# Fitting a nanobody to bacterial 8-oxo-dGTP diphosphatase

This site on bacterial 8-oxo-dGTP diphosphatase sets aromatic and aliphatic side chains close to charges of both signs. A binder has to cover the nonpolar surfaces while offering partners to the charged groups and backbone atoms that it cuts off from water.

Target sequence: MKVVKVTGAIIQNKNKFLICRRGPNEKASGYWEFPGGKLELNETLEDCMLRELKEELCIDGVLHSLYDNYSFKAKEVTYDLYFFRIKKYHGKLTKTVHDAIKWVELKDFDNYSFLPGDEPLITKLKKDDNI

Starting nanobody: QVQLVESGGGLVQAGGSLRLSCAASGSNINFYDVGWYRQAPGKERELVAAIVNKRDLKYADSVKGRFTISRDNAKNTVYLQMNSLKPEDTAVYYCNFKDVLFKVPEGGDDNYWGKGTPVTVSS

Backbone model:
Amino acid sequence: MKVVKVTGAIIQNKNKFLICRRGPNEKASGYWEFPGGKLELNETLEDCMLRELKEELCIDGVLHSLYDNYSFKAKEVTYDLYFFRIKKYHGKLTKTVHDAIKWVELKDFDNYSFLPGDEPLITKLKKDDNI
Amino acid sequence: QVQLVESGGGLVQAGGSLRLSCAASGSNINFYDVGWYRQAPGKERELVAAIVNKRDLKYADSVKGRFTISRDNAKNTVYLQMNSLKPEDTAVYYCNFKDVLFKVPEGGDDNYWGKGTPVTVSS
């Protein structure tokens, strides 16, 4: 059984969260997601998260904490998802692979079709009184 | 792995109707964009109808207004209602599930296909 570790970023400004729409040349094109990607060889999860922010959004992030971790099985692969809260970032948000980025309140998330793998995170965020 | 079983094909007179079903097992239909394709003899396989991004319906121009794709998540099943059938709708119809759960490197094959169910529309 192969295990693939994936990071995702929770970037928040007041009551809004940054969400990104997967572009036309990406798998699951048109679905919305929290930005991130696969852990590569010889890097930590934290390094992976920071690298993905640079690659996908052109920002240098400062991590706050690991917010959620859960696994999802598909085909012969288990995906371990790790979602980090981002304390702050430096640089101008610039999409590189996504065709849209938006700041959206949780109450409006039902207007967006998210990747199935991100739905458990959304459920947790909606129940979190401290967010 | 997901397994797809089509049913509901057959012989029908022009102007008639058929309802195709595609039952999925081994995975949750919510992890897929779903669709119906068809291939007539000597022609390329072509898209007939799809549900993408959970709720966006796509139809080939030749079937708009006559065919309706739908899904029943509780039954893990995709349907194609085909009304006002024409001889040019004669083809083998294939169910397709395309995995949308996770990021993969460019070039991965995330498509699952049924065996197909033949549809013949006579004059």
């Amino acid at each position: 059984m192969k295990v693939v570790k994936v990071t995702g970023a929770i970037i928040q400004n007041k009551n809004k969260f940054l969400i990104c729409r997967r572009g036309p040349n990406e798998k699951a094109s048109g679905y919305w997601e929290f930005p991130g990607g696969k852990l590569e060889l010889n890097e930590t999860l934290e390094d992976c998260m920071l690298r993905e922010l640079k690659e996908e959004l052109c920002i240098d992030g400062v991590l706050h904490s690991l917010y959620d971790n859960y696994s999802f099985k598909a085909k012969e692969v288990t995906y371990d998802l790790y979602f980090f809260r981002i304390k702050k970032y430096h640089g101008k948000l610039t999409k590189t692979v996504h065709d849209a980025i938006k700041w959206v309140e949780l109450k409006d998330f039902d207007n967006y079709s998210f990747l199935p793998g991100d739905e458990p995170l959304i459920t947790k965020l909606k129940k979190d009184d401290n967010i | 792995q997901v397994q797809l079983v089509e049913s509901g094909g057959g012989l029908v007179q022009a102007g008639g109707s058929l309802r195709l079903s595609c039952a999925a097992s081994g995975s949750n239909i919510n992890f897929y964009d779903v669709g119906w394709y068809r291939q007539a003899p000597g022609k390329e396989r072509e898209l007939v109808a799809a549900i993408v991004n959970k709720r966006d319906l796509k139809y080939a121009d030749s079937v708009k207004g006559r065919f309706t794709i739908s899904r029943d998540n509780a039954k893990n099943t995709v349907y194609l209602q085909m009304n006002s059938l024409k001889p040019e709708d004669t083809a083998v119809y294939y169910c397709n599930f395309k995995d949308v759960l996770f990021k993969v490197p460019e070039g991965g094959d995330d498509n699952y296909w049924g065996k197909g169910t033949p549809v013949t529309v006579s004059s």

All structures and binding effects described here are predicted by computation, and none is measured in a laboratory. Residues are numbered sequentially along each chain, without an antibody numbering scheme. Each mutant is made from the running best, initially the starting nanobody, and compared with it.

## Mutant 1

What comes of phenylalanine in place of Asn30, methionine in place of Asn53 and glutamine in place of Pro105, one replacement in each binding loop (CDR1, CDR2 and CDR3)?

Affinity is expected to stay about the same, so the starting design remains the running best. Phe30 and Gln105 gain packing against target Pro116 and Lys27, respectively. Met53 keeps the backbone hydrogen bonds to target Tyr31 and Ser113 but loses asparagine's side-chain bond. Gains and losses may cancel.

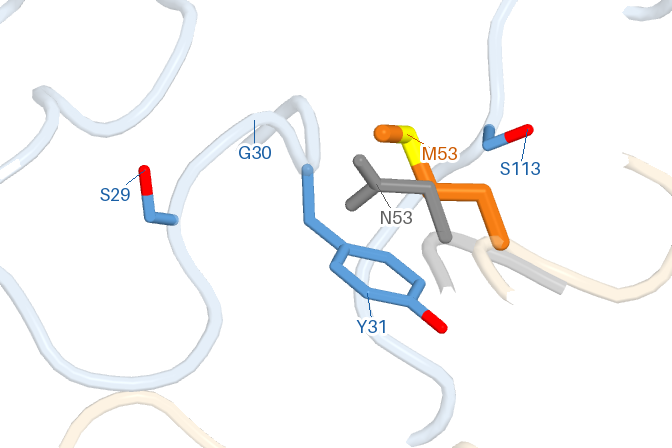
Methionine (orange) in place of Asn53 (gray), with target Gly30, Tyr31 and Ser113 in blue. Only one of the repeated predictions is pictured each time, with dashes for its possible hydrogen bonds; only those that persist from model to model count as bonds in the text.

## Mutant 2

How does CDR2 respond to phenylalanine in place of both Asn53 and Arg55?

Predicted affinity hardly moves, and neither replacement is kept. Phe53 lies against target Gly30 and Tyr31 as asparagine does, with its backbone hydrogen bonds intact. Phe55 gives up arginine's hydrogen bond to target Ser113, which suggests that this bond is dispensable.

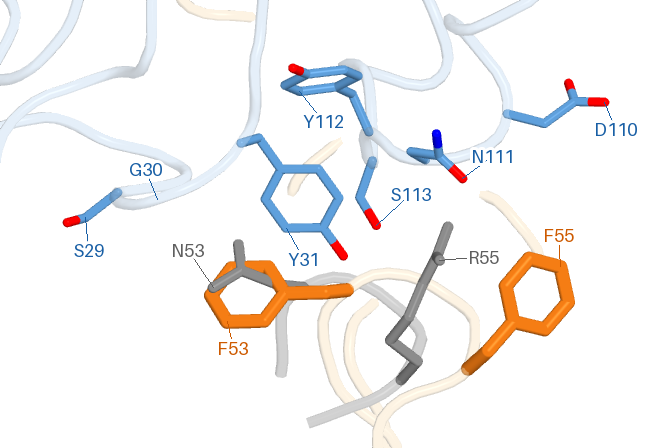
Phenylalanine in place of Asn53 and Arg55, near target Gly30, Tyr31 and Ser113.

## Mutant 3

What happens in CDR3 with valine in place of Leu101, glutamine in place of Phe102 and glutamate in place of Asp110?

This mutant is expected to reduce affinity greatly and is dropped. In the running best, Leu101 contacts target Phe72, Ala74 and Pro116, Phe102 meets Tyr79, and Asp110 pairs with Lys27 and Lys75. The mutant cannot be placed reliably, so lost hydrophobic packing is only a plausible cause.

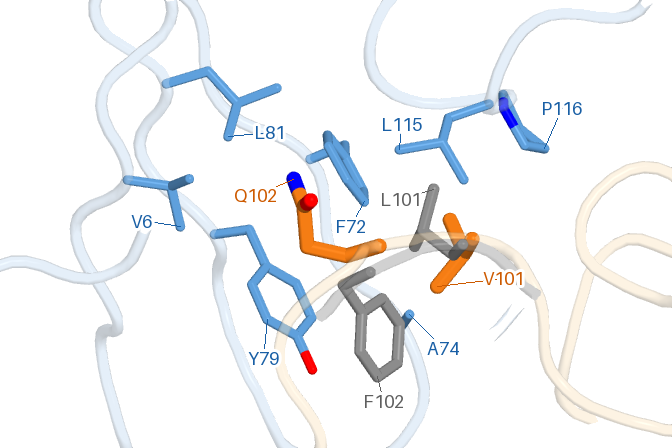
Valine in place of Leu101 and glutamine in place of Phe102, near target Phe72, Tyr79 and Pro116.

## Mutant 4

How does the binder fare with tryptophan in place of Asn53, threonine in place of Arg55 and glutamate in place of Tyr112?

A large reduction in affinity is expected, and the running best stands. The original side chains touch target Gly30 and Tyr31, Ser113, and Lys75, respectively. No dependable structure emerges for the mutant. Tryptophan may be too bulky, or CDR3 may miss its aromatic contact with target Lys75.

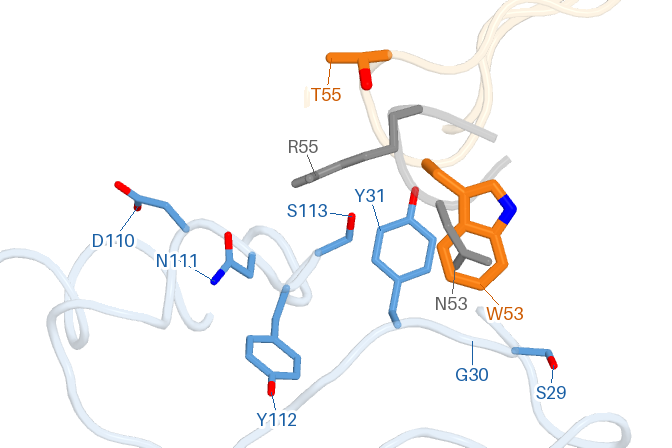
Tryptophan in place of Asn53 and threonine in place of Arg55, near target Tyr31 and Ser113.

## Mutant 5

What follows from glutamate in place of Phe31 in CDR1 and phenylalanine in place of Val100 in CDR3?

The pair is expected to reduce affinity sharply and is discarded. Phe31 normally rests on target Pro116, and Val100 on target Ala28 and Tyr31. The new arrangement is uncertain, but a carboxylate would suit the proline ring poorly, and phenylalanine may overfill valine's space.

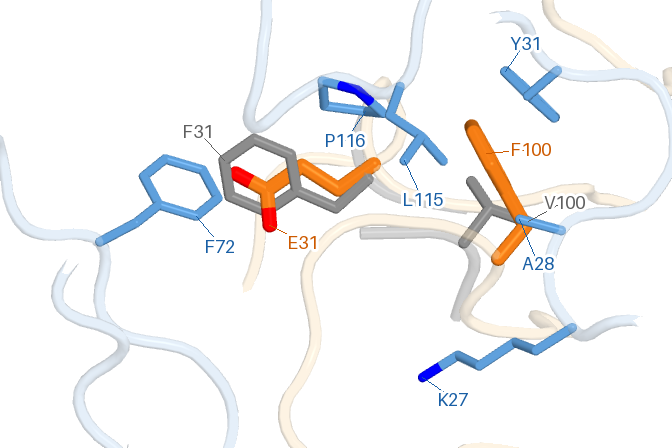
Glutamate in place of Phe31 and phenylalanine in place of Val100, overlaid on the earlier pose near target Ala28, Tyr31 and Pro116.

## Mutant 6

What is the effect of tyrosine in place of Phe31, glycine in place of Asn53 and arginine in place of Lys103?

Together they are expected to reduce affinity, so none is retained. Arg103 keeps the salt bridge to target Glu33 and adds hydrogen bonds to the target backbone, but approaches the like charge of target Arg22. Gly53 loses asparagine's packing, and binder Tyr31 only grazes target Pro116. Any of these costs could outweigh the added bonds.

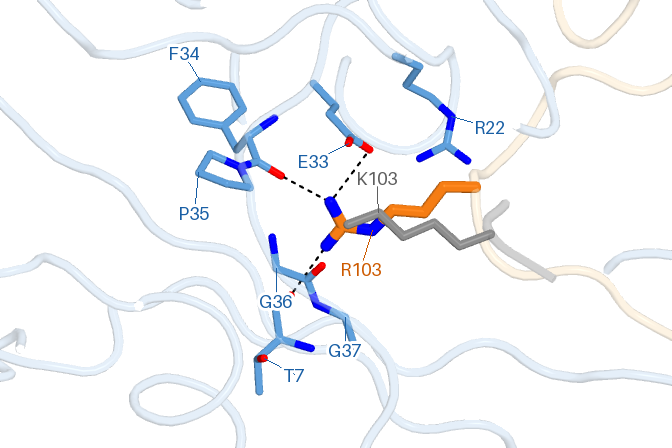
Arginine in place of Lys103, among target Thr7, Arg22, Glu33 and Phe34.

## Mutant 7

Where do leucine in place of Asn30, isoleucine in place of Val100 and asparagine in place of Leu101 lead?

Predicted affinity falls steeply, leaving the running best unchanged. Asn30 has little contact to lose, whereas Val100 and Leu101 cover nonpolar target surface, including Tyr31 and Phe72. A polar amide at 101 may suit that surface badly, though there is no trustworthy pose to confirm it.

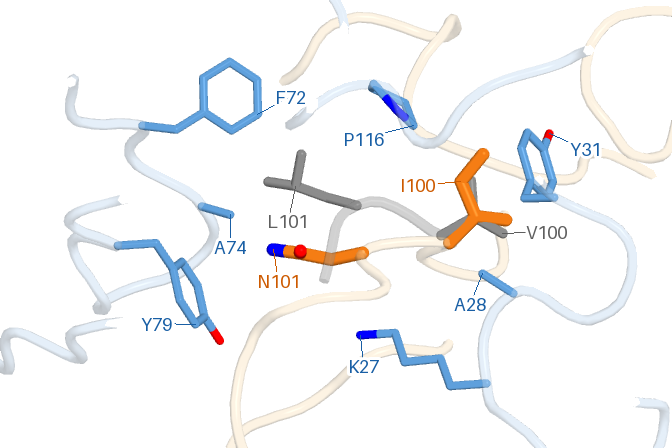
Isoleucine in place of Val100 and asparagine in place of Leu101, overlaid on the earlier pose near target Tyr31, Phe72 and Pro116.

## Mutant 8

How does CDR3 take to leucine in place of Phe102 and tyrosine in place of Lys103?

This pair is expected to enhance affinity, and the mutant becomes the running best. The binder shifts, with position 102 moving from target Tyr79 and Lys27 to Leu115. Tyr103 trades the salt bridge with target Glu33 for packing against Lys2, Val4, Val77 and Tyr79. The benefit could come from either replacement or from the rearrangement as a whole.

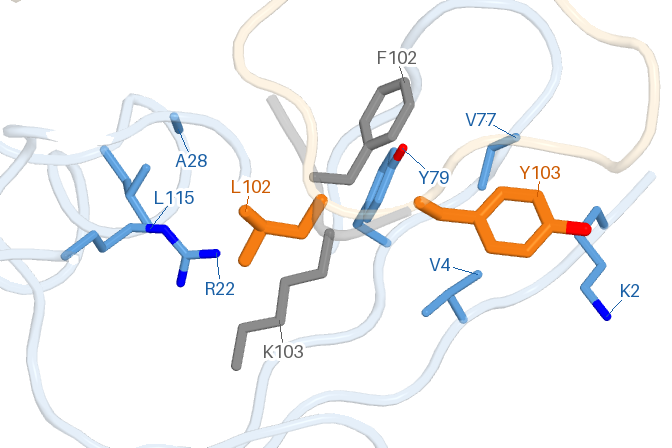
Leucine in place of Phe102 and tyrosine in place of Lys103, with the old binder overlaid on the new pose, near target Val4, Tyr79 and Leu115.

## Mutant 9

What results from tyrosine in place of Phe31 with lysine in place of Tyr103?

Enhanced affinity is expected, and both replacements pass into the running best. The binder shifts again. Lys103 leaves the tyrosine's patch, forms a salt bridge with target Glu33 and donates hydrogen bonds to the backbone of Phe34 and Gly36. These partners probably compensate for nearby target Arg22. Binder Tyr31 keeps contact with target Pro116 but not Phe72 or Ala74, and its own contribution is unresolved.

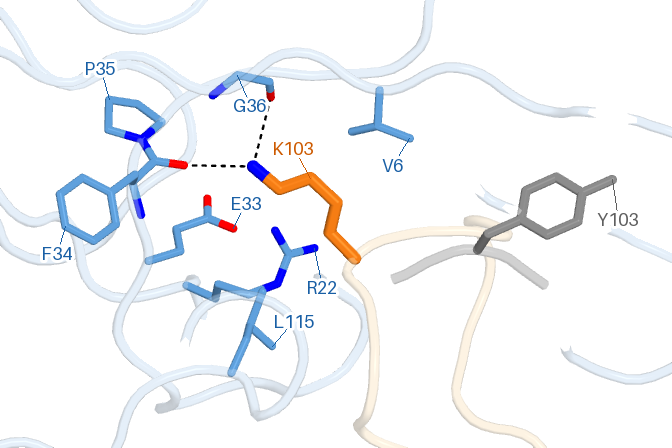
Lysine in place of Tyr103, with the old binder overlaid on the new pose, near target Arg22, Glu33, Phe34 and Gly36.

## Mutant 10

What if the binder has aspartate in place of Tyr31 and isoleucine in place of Val104?

These replacements are expected to reduce affinity severely and are left behind. Beforehand, binder Tyr31 touches target Pro116, while Val104 sits against target Val6 and Tyr79. The mutant's placement is unclear. As in mutant 5, an acid at 31 may be a poor substitute for a ring, although isoleucine's extra bulk could also matter.

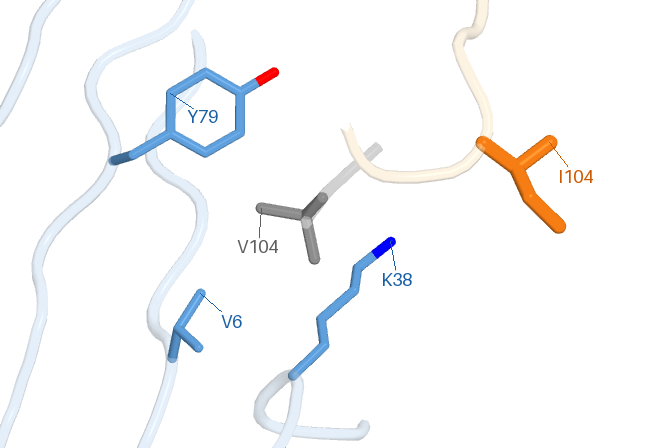
Isoleucine in place of Val104, overlaid on the earlier pose near target Val6, Lys38 and Tyr79.

## Mutant 11

How do aspartate in place of Asn30 and serine in place of Asn53 affect binding?

Affinity is expected to drop substantially, so the running best holds. Position 30 still only brushes target Pro116. Ser53 preserves its backbone hydrogen bonds but loses packing with target Gly30, and neighbouring binder Lys54 loses contacts with target Tyr31, Ser113 and Phe114. A small residue at 53 may support CDR2 less well, consistent with glycine in mutant 6.

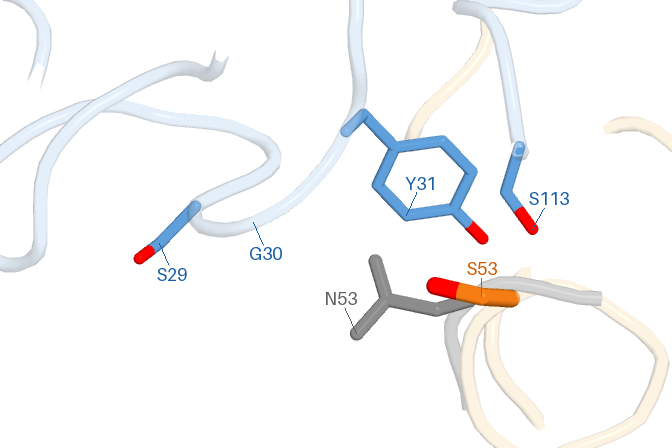
Serine in place of Asn53, beside target Gly30, Tyr31 and Ser113.

## Mutant 12

What do methionine in place of Leu102 and glycine in place of Asp110 do to CDR3?

They are expected to reduce affinity markedly and are not adopted. Leu102 now nestles against target Phe72, Tyr79 and Leu81, whereas methionine misses Phe72. Gly110 forfeits a salt bridge to target Lys75, and binder Val104 loses its backbone bond to Lys27. Despite other new contacts with that lysine, two more flexible residues may leave the loop less well anchored.

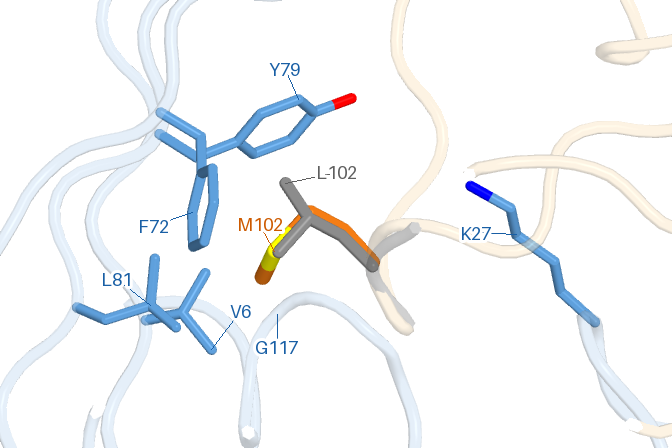
Methionine in place of Leu102, near target Phe72, Tyr79 and Leu81.

## Mutant 13

What is the outcome with alanine in place of Val52 in CDR2 and valine in place of Gly108 in CDR3?

Predicted affinity is much reduced, and the mutant is set aside. Neither position makes more than glancing contact before or after. Binder Lys54 loses packing with target Ser113, and Lys103 loses its bond to target Gly36, but the contacts do not explain so large an effect.

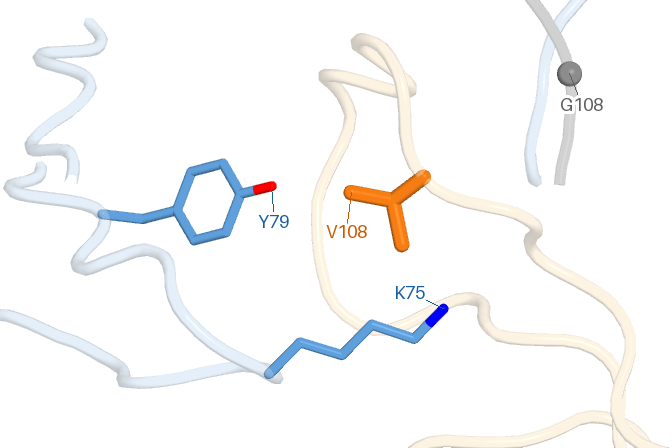
Valine in place of Gly108, with the old binder overlaid on the new pose, near target Lys75 and Tyr79.

## Mutant 14

How does the design respond to phenylalanine in place of both Tyr32 and Asn53, plus threonine in place of Pro105?

The combination is expected to enhance affinity and becomes the running best. Thr105 packs against target Lys27, which proline only skims, and binder Asp99 regains a salt bridge and backbone bond to that lysine. Phe53 preserves asparagine's contacts, Phe32 makes no steady contact, and binder Tyr31 and Lys54 lose some. Since Phe53 appears in the neutral mutant 2, a better grip on Lys27 is a reasonable but unproven explanation.

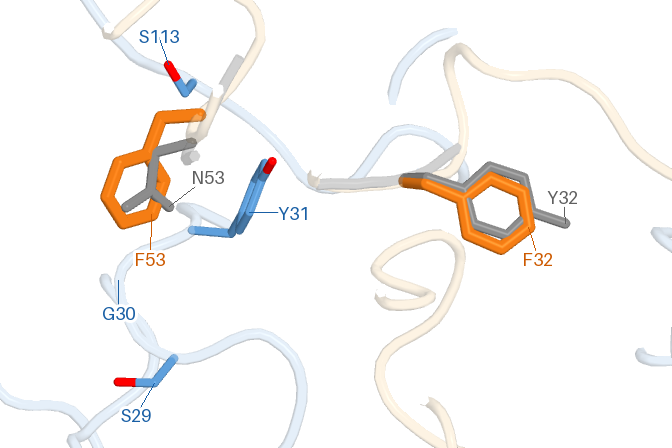
Phenylalanine in place of Tyr32 and Asn53, with target Gly30, Tyr31 and Ser113.

## Mutant 15

What comes of serine in place of Leu101 and lysine in place of Leu102?

A steep loss of affinity is expected, so both leucines stay. Between them they cover target Phe72, Tyr79, Leu81 and Pro116. The mutant yields no reliable complex, but a small hydroxyl group and a charged amine are probably poor partners for this hydrophobic surface, echoing mutants 3 and 7.

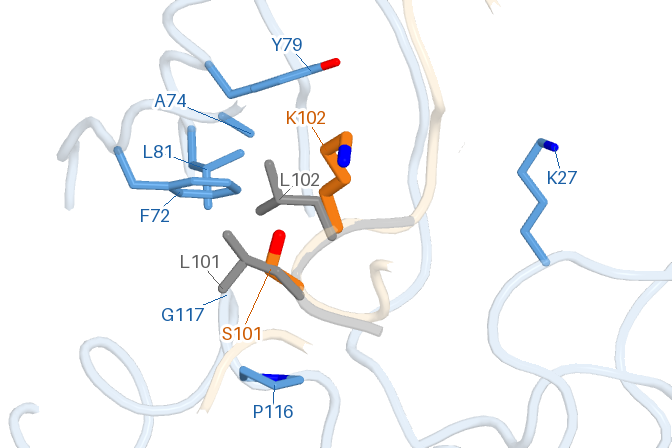
Serine in place of Leu101 and lysine in place of Leu102, near target Phe72, Tyr79, Leu81 and Pro116.

## Mutant 16

What happens with phenylalanine in place of Leu102 and arginine in place of Lys103?

This mutant is expected to reduce affinity and is not carried forward. Phe102 gains target Val6 but loses Tyr79. Arg103 pairs with target Glu33 and Asp118, yet loses the backbone bond to Arg22 and brings its charge close to that residue. As in mutant 6, the broader arginine may fit here less well than lysine, though neither mutant tests it alone.

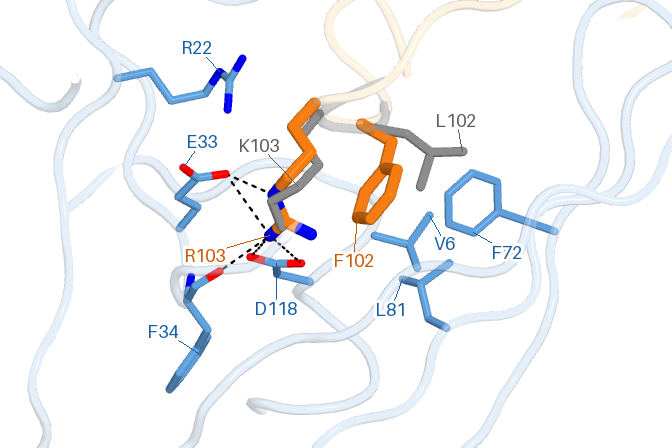
Phenylalanine in place of Leu102 and arginine in place of Lys103, near target Arg22, Glu33, Phe72 and Asp118.

## What this target wants from a binder

The best design overall is mutant 14: QVQLVESGGGLVQAGGSLRLSCAASGSNINYFDVGWYRQAPGKERELVAAIVFKRDLKYADSVKGRFTISRDNAKNTVYLQMNSLKPEDTAVYYCNFKDVLLKVTEGGDDNYWGKGTPVTVSS

It is expected to have much higher affinity than the starting nanobody. It carries tyrosine in place of Phe31, phenylalanine in place of Tyr32 and Asn53, leucine in place of Phe102 and threonine in place of Pro105.

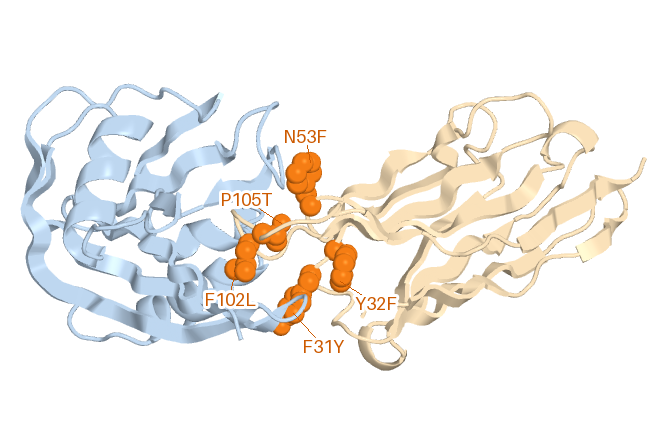
The final complex, with the target pale blue, the binder pale orange and side chains that differ from the start as orange spheres.

The predictions favor a hydrophobic stretch in CDR3, with Val100 against target Ala28 and Tyr31, Leu101 against Phe72 and Pro116, and Leu102 against Phe72, Tyr79 and Leu81. Next to it, they favor lysine at 103, reaching target Glu33 and the Phe34 backbone. Complementary charges surround this core: binder Asp99 pairs with target Lys27, Glu106 with Lys2 and Lys38, and Lys54 with Glu119. In the other loops, the favored designs have an aromatic ring at 31 and asparagine or phenylalanine at 53, where methionine also seems tolerated.

The predictions disfavor polar residues at binder positions 101 and 102, acids at 31, arginine at 103, and very small residues or tryptophan at 53. They also suggest caution at Val52 and Gly108, despite their slight contact. Every mutant combines replacements, so each of these preferences is an inference from the overall pattern.